Engineer: The target is a structural protein from Pseudomonadota: MNKPALALAGLGLVYIIYRGSKMLAVDDVRGMRNKNPMNVVKTNIQWDGKTEGEDPTFETFKTYSYGIRAGAKLLVNYQKLYGINTVQGLINRYAPSHENPTSAYINHVAAAVGVAPDQPIDVQANLYKLVAAIIKFEIGAVPFSAWYIKNSIKELTA

The starting design is a 75-residue minibinder: SAEEFIKEFKEFIKEVRKEQGSLENMTKKQQKKLMKMLKKISPEELKALDKMGDQDPELLFELGKAVMKILKEAQ

The two are predicted to dock like this:
């Protein structure tokens, strides 16, 4: 709910400081620097909005939206192409290159979706929750509105 | 109206980006105009600004940096 006892003079400034500080707090996080908040690993895939970047492991994108879309596309493709339909299966495939917090990652995402780690799900029906949970784990926060995330992945949920 | 505020605000942002390259490089005159617009915002205008920020995180990030720079320079 808004903090709207702030209806007095200067509210716009307080708002920008508040909202801007939240973005600045994650400014230097690796996924945010790359505009790749889902930390999609580099491959030969020619992602829409992919750009050259200095990170040796992770892709770089022109906008956060392109990075979010790319990670979401991988999840949809894991089910569509390989039949992977559990949080455990998705995360094991999505993050095999990370050092091993895999059980914590799986449990975090499963809790966010509201399922057991080995429970079958429809990836497209749960795509927003999966994406937001992965961003939260990779970045430590979700610095994007629900609207922005949903808009970034909307073509994948249809 | 809130719609007129957002239109004026977006036009200001576009003009600053065109003239200065980024919001971090505003002239003193541009800084004063930004601060004036933000200071006198109504509750309806604030709601519209919040919606705009939800839709454009890059702008929100750039604005945050610019405002922080203005405040540091005013100390």
């Amino acid at each position: 709910m808004n903090k709207p006892a702030l209806a007095l003079a200067g509210l716009g400034l307080v708002y920008i400081i508040y909202r801007g500080s939240k973005m600045l707090a994650v400014d230097d996080v690796r996924g945010m620097r790359n505009k790749n908040p889902m930390n999609v690993v580099k491959t030969n895939i020619q992602w829409d909005g992919k750009t050259e970047g200095e990170d040796p492991t992770f892709e770089t994108f022109k906008t956060y939206s392109y990075g979010i879309r790319a990670g979401a596309k991988l999840l949809v493709n894991y089910q569509k192409l390989y039949g992977i339909n559990t949080v455990q299966g998705l995360i094991n495939r999505y993050a095999p290159s990370h050092e091993n917090p895999t059980s914590a990652y799986i449990n975090h995402v499963a809790a966010a979706v509201g399922v057991a780690p080995d429970q079958p799900i429809d990836v497209q029906a749960n795509l927003y929750k999966l994406v937001a949970a992965i961003i939260k784990f990779e970045i430590g926060a979700v610095p994007f509105s629900a609207w922005y995330i949903k808009n970034s992945i909307k073509e994948l949920t249809a | 109206s809130a719609e007129e505020f957002i239109k004026e605000f977006k036009e200001f942002i576009k003009e600053v980006r065109k003239e200065q390259g980024s919001l971090e490089n505003m002239t003193k005159k541009q800084q004063k105009k930004l601060m004036k617009m933000l200071k006198k915002i109504s509750p309806e205008e604030l709601k519209a600004l919040d919606k705009m920020g939800d839709q454009d995180p890059e702008l929100l990030f750039e604005l945050g940096k610019a405002v922080m720079k203005i405040l540091k320079e005013a100390q």

What does the site look like?

Analyst: Every structure and outcome here is predicted, and none comes from measurement. The site includes a largely hydrophobic helical stretch of the target, L11 to L24, with small glycines at 12 and 20 and a charged R19. Target Y64, F144, W147 and Y148 add aromatic surface. The binder meets the site with helices 2, 3 and 4 and the loop residue I41. Each trial is built on and compared with the reference, the best design so far, and only a predicted gain is carried forward.

Engineer: What does K39R+K65I do, in helices 2 and 4?

Analyst: Computed binding goes down. In the reference, K39 grazes target A9 and G10, while K65 rests against target L24. The variant cannot be placed reliably, so its contacts offer no explanation.

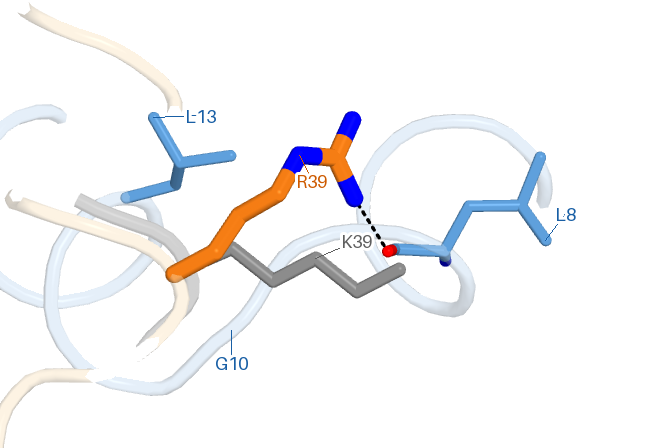
K39R near target L8, G10 and L13, with the old side chain gray, the new one orange and target residues blue. Throughout, dashed lines are the polar contacts of just the one model drawn; the text counts only contacts that most of the models share.

Engineer: And L49I+E58N, in helices 3 and 4?

Analyst: A large predicted loss. L49 lies against target Y15, and E58 hydrogen-bonds to the backbone of target Y64. Different branching or a shorter reach could disturb these contacts, but the variant's position is uncertain.

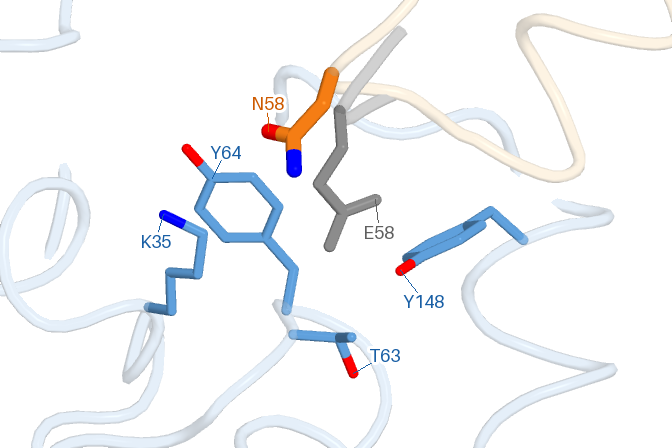
E58N with target K35, T63, Y64 and Y148.

Engineer: What about I41M+D50K, in the loop and helix 3?

Analyst: Computed binding goes up, making this the reference. Position 41 moves from target L11 to G12, where flexible methionine may suit the space glycine leaves. Position 50 gives up its salt bridge to target R19 but stays against Y15, now hydrogen-bonding through its own backbone. Binder L38 and K39 also gain contact with target L13. Neither substitution can be credited alone.

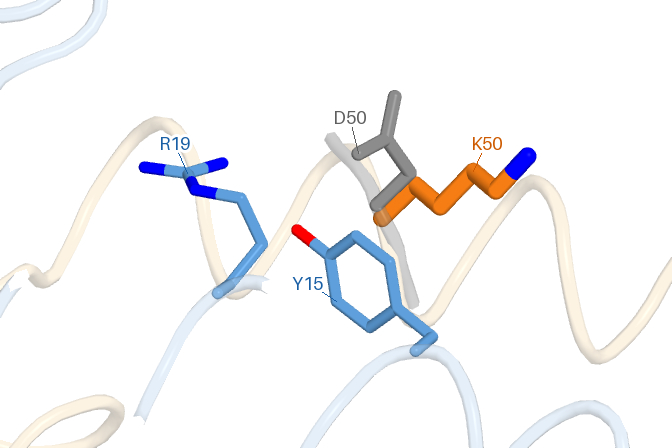
D50K beside target Y15 and R19.

Engineer: How does K50F+D54Y fare, both in helix 3?

Analyst: Computed binding falls sharply. K50 and D54 make backbone hydrogen bonds to target Y15 and S145, respectively. Two bulky rings may prevent that close approach, though there is no dependable pose to confirm it.

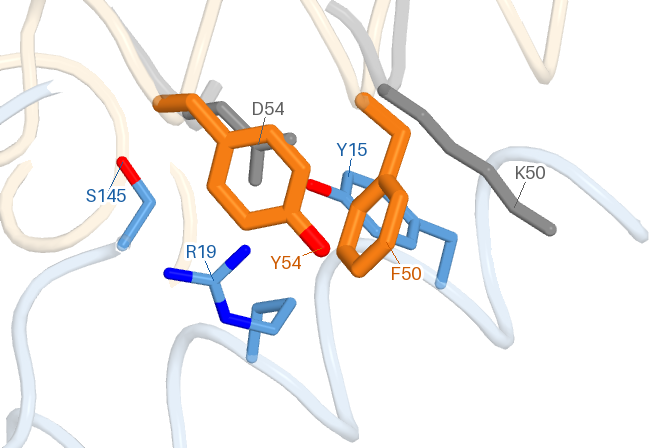
K50F+D54Y laid onto the reference pose, with target Y15, R19 and S145.

Engineer: And E58D+F61Q, in helix 4?

Analyst: The predicted loss is large, and the variant has no clear placement. Aspartate shortens the side chain that reaches target Y64, while glutamine replaces the ring covering target M23, L24 and D27. Either could be costly.

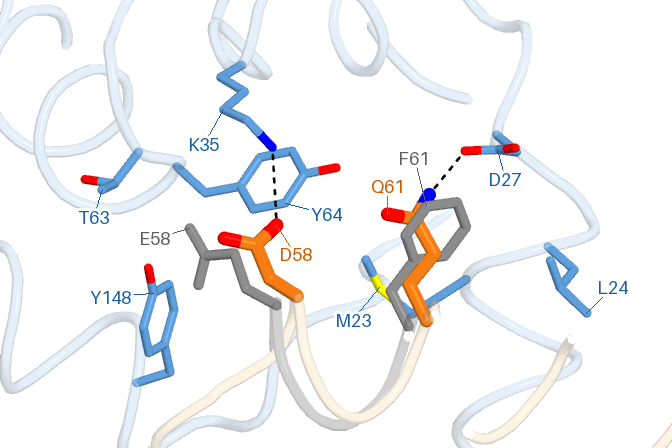
E58D+F61Q with target M23, L24, D27 and Y64.

Engineer: What comes of L46F+L60I, in helices 3 and 4?

Analyst: A predicted gain, so both enter the reference. L46 touches target L11, whereas the broader F46 also reaches G12 and Y15. Position 60 stays against target R19, and binder L49 loses target Y15 and I16. The ring's coverage may help, but this trial does not isolate it.

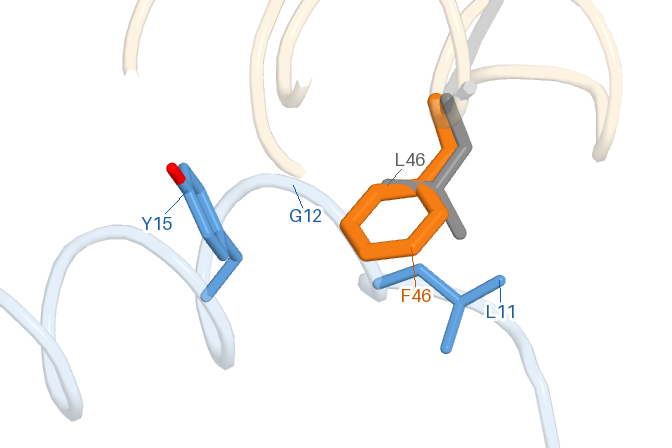
L46F beside target L11, G12 and Y15.

Engineer: What about L49S+Q55M, in helix 3?

Analyst: Computed binding goes down. L49 sits against target G12, but the small, polar serine finds no lasting contact. Position 55 touches target W147 either way, which suggests the missing leucine is the cost.

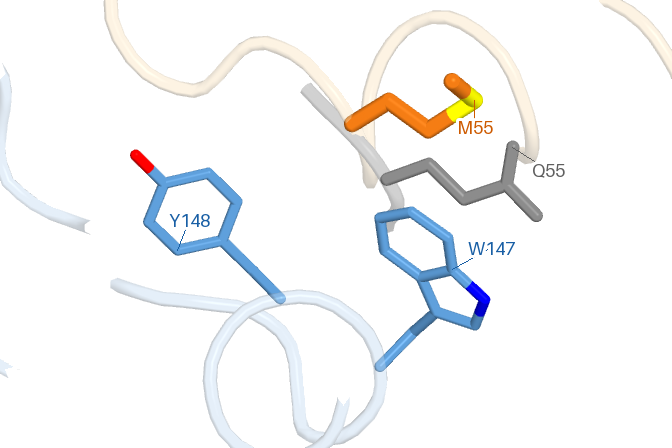
Q55M beside target W147 and Y148.

Engineer: And M41S+L49Q, in the loop and helix 3?

Analyst: This brings a large predicted loss. Both original side chains nestle against target G12, and their polar replacements only skim it. Binder L38 loses that glycine too, although I60 gains target Y15. This patch appears to favor nonpolar cover.

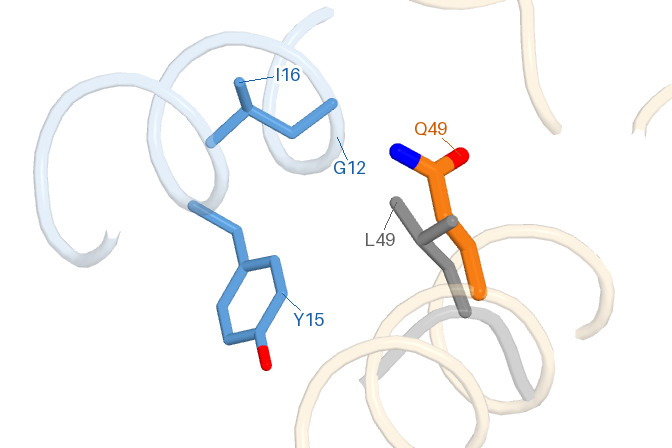
L49Q near target G12, Y15 and I16.

Engineer: How does E58I+I60G do, in helix 4?

Analyst: Computed binding drops steeply. In this reference, E58 forms a salt bridge with target K35 and touches Y64, while I60 leans on target R19. Removing the charge and putting flexible glycine in a helix could both hurt, but the new pose is unreliable.

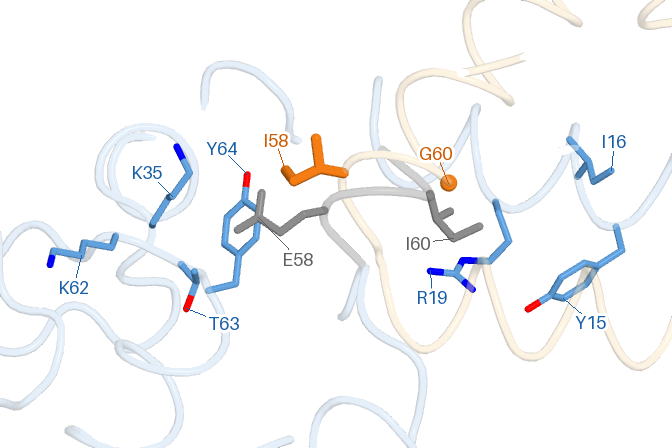
E58I+I60G with target R19, K35 and Y64.

Engineer: What happens with L38S+G64V, in helices 2 and 4?

Analyst: A large loss is predicted. Binder G64 hardly reaches the target, whereas valine meets target I16, G20 and L24. However, position 38 loses target I16, and binder K39, V67 and M68 each lose packing. Those losses may outweigh anything valine adds.

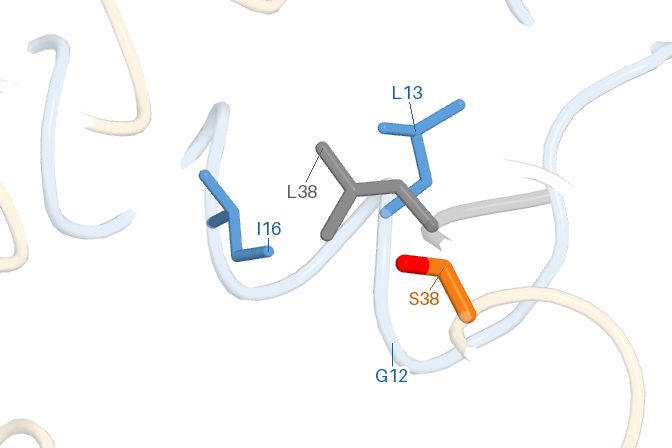
L38S beside target G12, L13 and I16.

Engineer: And F46S+G64F, in helices 3 and 4?

Analyst: Computed binding rises, and this becomes the reference. Serine at 46 keeps target L11 but gives up G12 and Y15. Binder F64 spreads across target I16, I17, G20, S21 and L24. The ring plausibly fills the hollow over G20 that binder glycine leaves open, though the two substitutions are not tested separately.

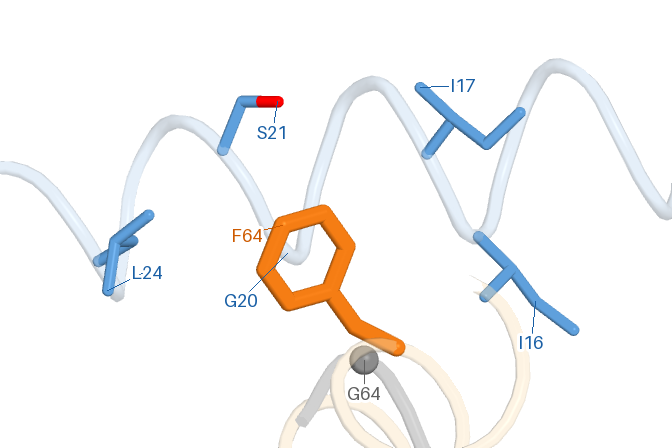
G64F with target I16, I17, G20, S21 and L24.

Engineer: What does G53Y+F64S do, in the same helices?

Analyst: Computed binding goes far down. Where G53 makes only glancing contact, tyrosine lies against target Y15, I16 and R19 and hydrogen-bonds to the I16 backbone. But serine at 64 retains only target G20, and binder K50 loses its hydrogen bond to target Y15. Reopening the hollow is a plausible cause, and tyrosine may also disturb its neighbors.

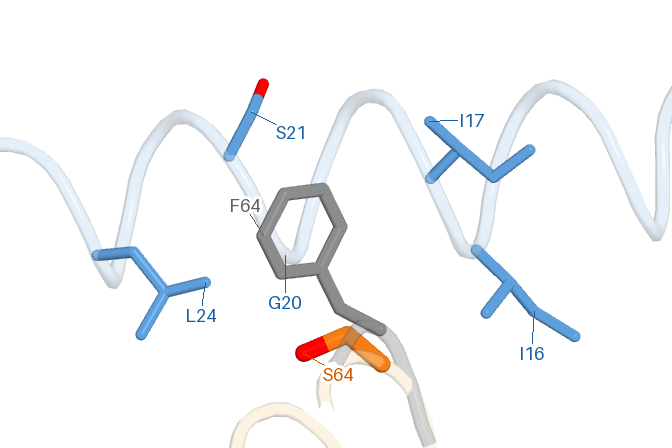
F64S with target I16, I17, G20, S21 and L24.

Engineer: How about D54V+Q55M, in helix 3?

Analyst: It gives a large predicted loss. Position 54 trades its backbone hydrogen bond to target S145 for contact with W147, which position 55 still touches. Binder K50 also loses its bond to target Y15. Valine may shift the local backbone enough to break both bonds.

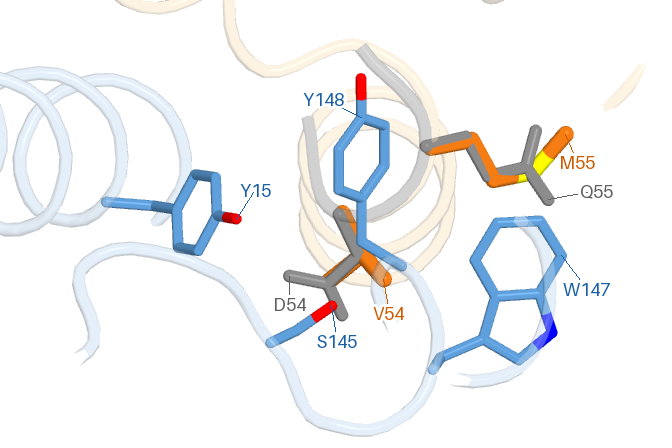
D54V+Q55M with target Y15, S145 and W147.

Engineer: And K50L+L63W, in helices 3 and 4?

Analyst: Computed binding falls a long way. In the reference, K50 meets target Y15 and L63 meets target I16. Tryptophan may be too large there, but without a trustworthy pose the cause stays open.

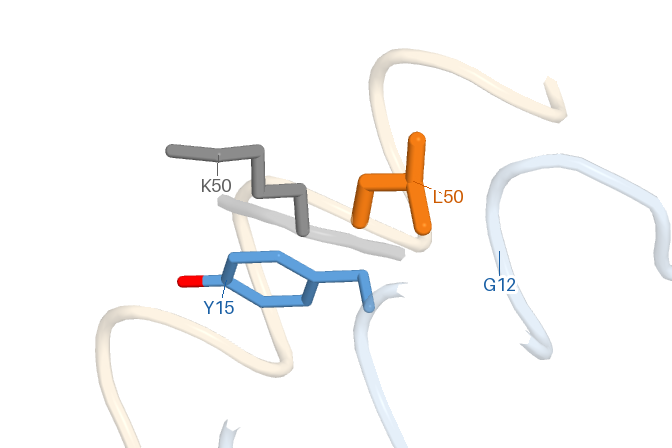
K50L near target G12 and Y15.

Engineer: What follows from L49E+E58N, in helices 3 and 4?

Analyst: A large predicted loss, with a changed pose. Position 49 leaves target G12 and I16 for Y15, S145, A146 and W147, and position 58 loses its hydrogen bond to target Y64. Binder M35 and L38 come off target L13 as binder F5, I6 and F9 move onto the target helix. A charge at 49 may be poorly tolerated on the original nonpolar patch.

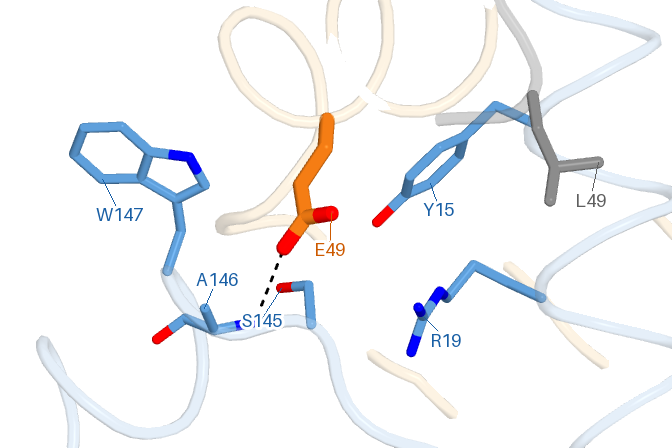
L49E with target Y15, S145, A146 and W147, the old binder laid onto the new pose.

Engineer: And I60V+F64W, in helix 4?

Analyst: Computed binding goes down sharply. The shorter valine keeps target R19 but loses Y15, and tryptophan keeps phenylalanine's partners except target S21. These modest differences do not explain so large an effect.

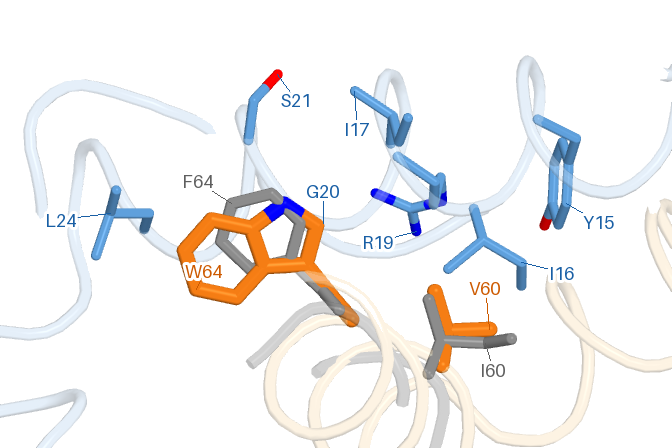
I60V+F64W with target Y15, R19, G20 and S21.

Engineer: What about K39Y+P57I, in helices 2 and 4?

Analyst: The prediction is a large loss, and the binder shifts. Position 39 moves from target L13 to M1, position 57 loses target F144, and the backbone hydrogen bonds from binder K50 and D54 disappear. Proline's rigid ring may help set this geometry, but either substitution could be responsible.

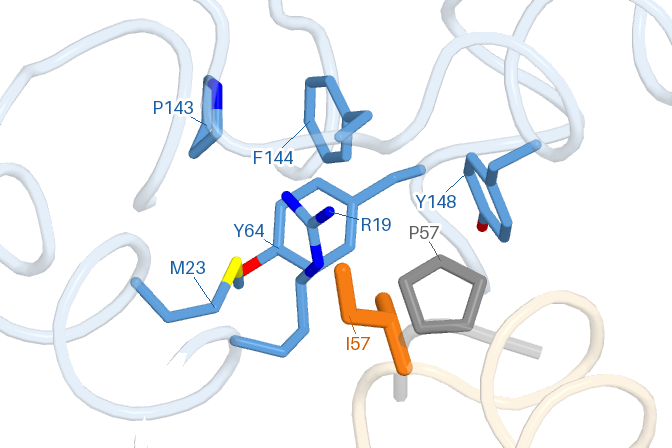
P57I near target M23, F144 and Y148.

Engineer: How does L49M+D54K fare, in helix 3?

Analyst: Computed binding drops heavily, and no reliable pose emerges. L49 covers target G12 and I16, and methionine is similarly nonpolar. Lysine reverses the charge beside target S145, a bigger chemical change, but its role is not isolated.

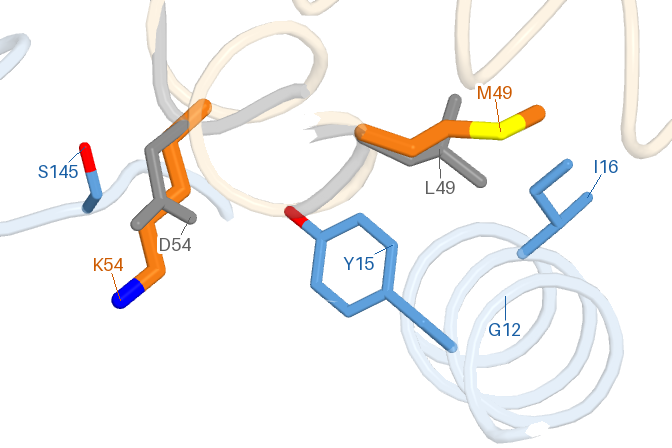
L49M+D54K laid onto the reference pose, with target G12, Y15, I16 and S145.

Engineer: And S46D+L49E, also in helix 3?

Analyst: A large predicted loss. Position 46 lets go of target L11, and position 49 exchanges target G12 and I16 for Y15. The binder shifts, with M35 and L38 leaving target L13. Both trials containing L49E rearrange similarly, which supports the inference that this patch disfavors a negative charge.

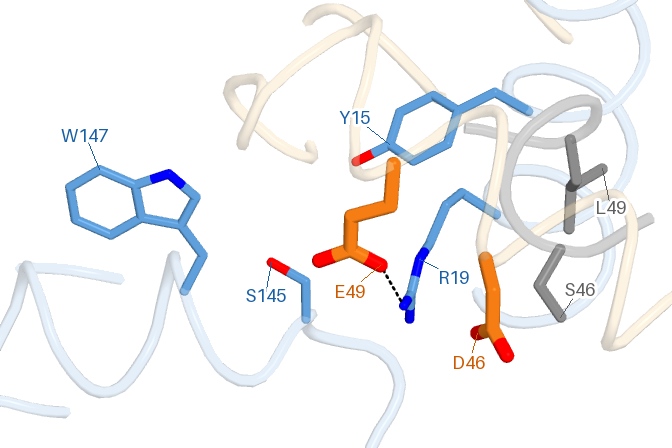
S46D+L49E with target Y15, R19, S145 and W147, the old binder laid onto the new pose.

Engineer: Which design comes out best overall?

Analyst: The one carrying I41M+L46S+D50K+L60I+G64F, with a large predicted gain over the start and a confidently modelled interface: SAEEFIKEFKEFIKEVRKEQGSLENMTKKQQKKLMKMLKKMSPEESKALKKMGDQDPELIFELFKAVMKILKEAQ

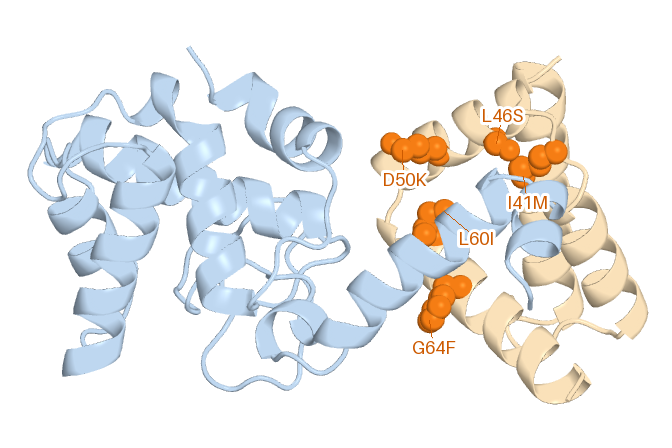
The final complex, with the target pale blue, the binder pale orange and side chains that differ from the start as orange spheres.

Engineer: So what does this target want from a binder?

Analyst: The predictions favor nonpolar cover along the target helix, especially over its glycines. Binder M41 and L49 cover target G12, and binder F64 covers G20. Binder M35, L38, L63 and V67 supply hydrophobic side chains around target L13 and I16, while binder I60 meets target Y15 and R19, and binder F61 lays a ring on target M23 and L24. Position 46 can be small, at least alongside F64.

Around that core, they favor keeping the backbone hydrogen bonds from binder K50 and D54 to target Y15 and S145, proline at 57 against the target's aromatic residues, and glutamate at 58 reaching target Y64. They disfavor polar or acidic residues at 49, serine at 38, 41 or 64, and replacing D54, E58 or F61. Extra bulk is no guarantee, since variants with tryptophan at 63 or 64 lose computed binding. All substitutions come in pairs, so each preference for a single position remains an inference.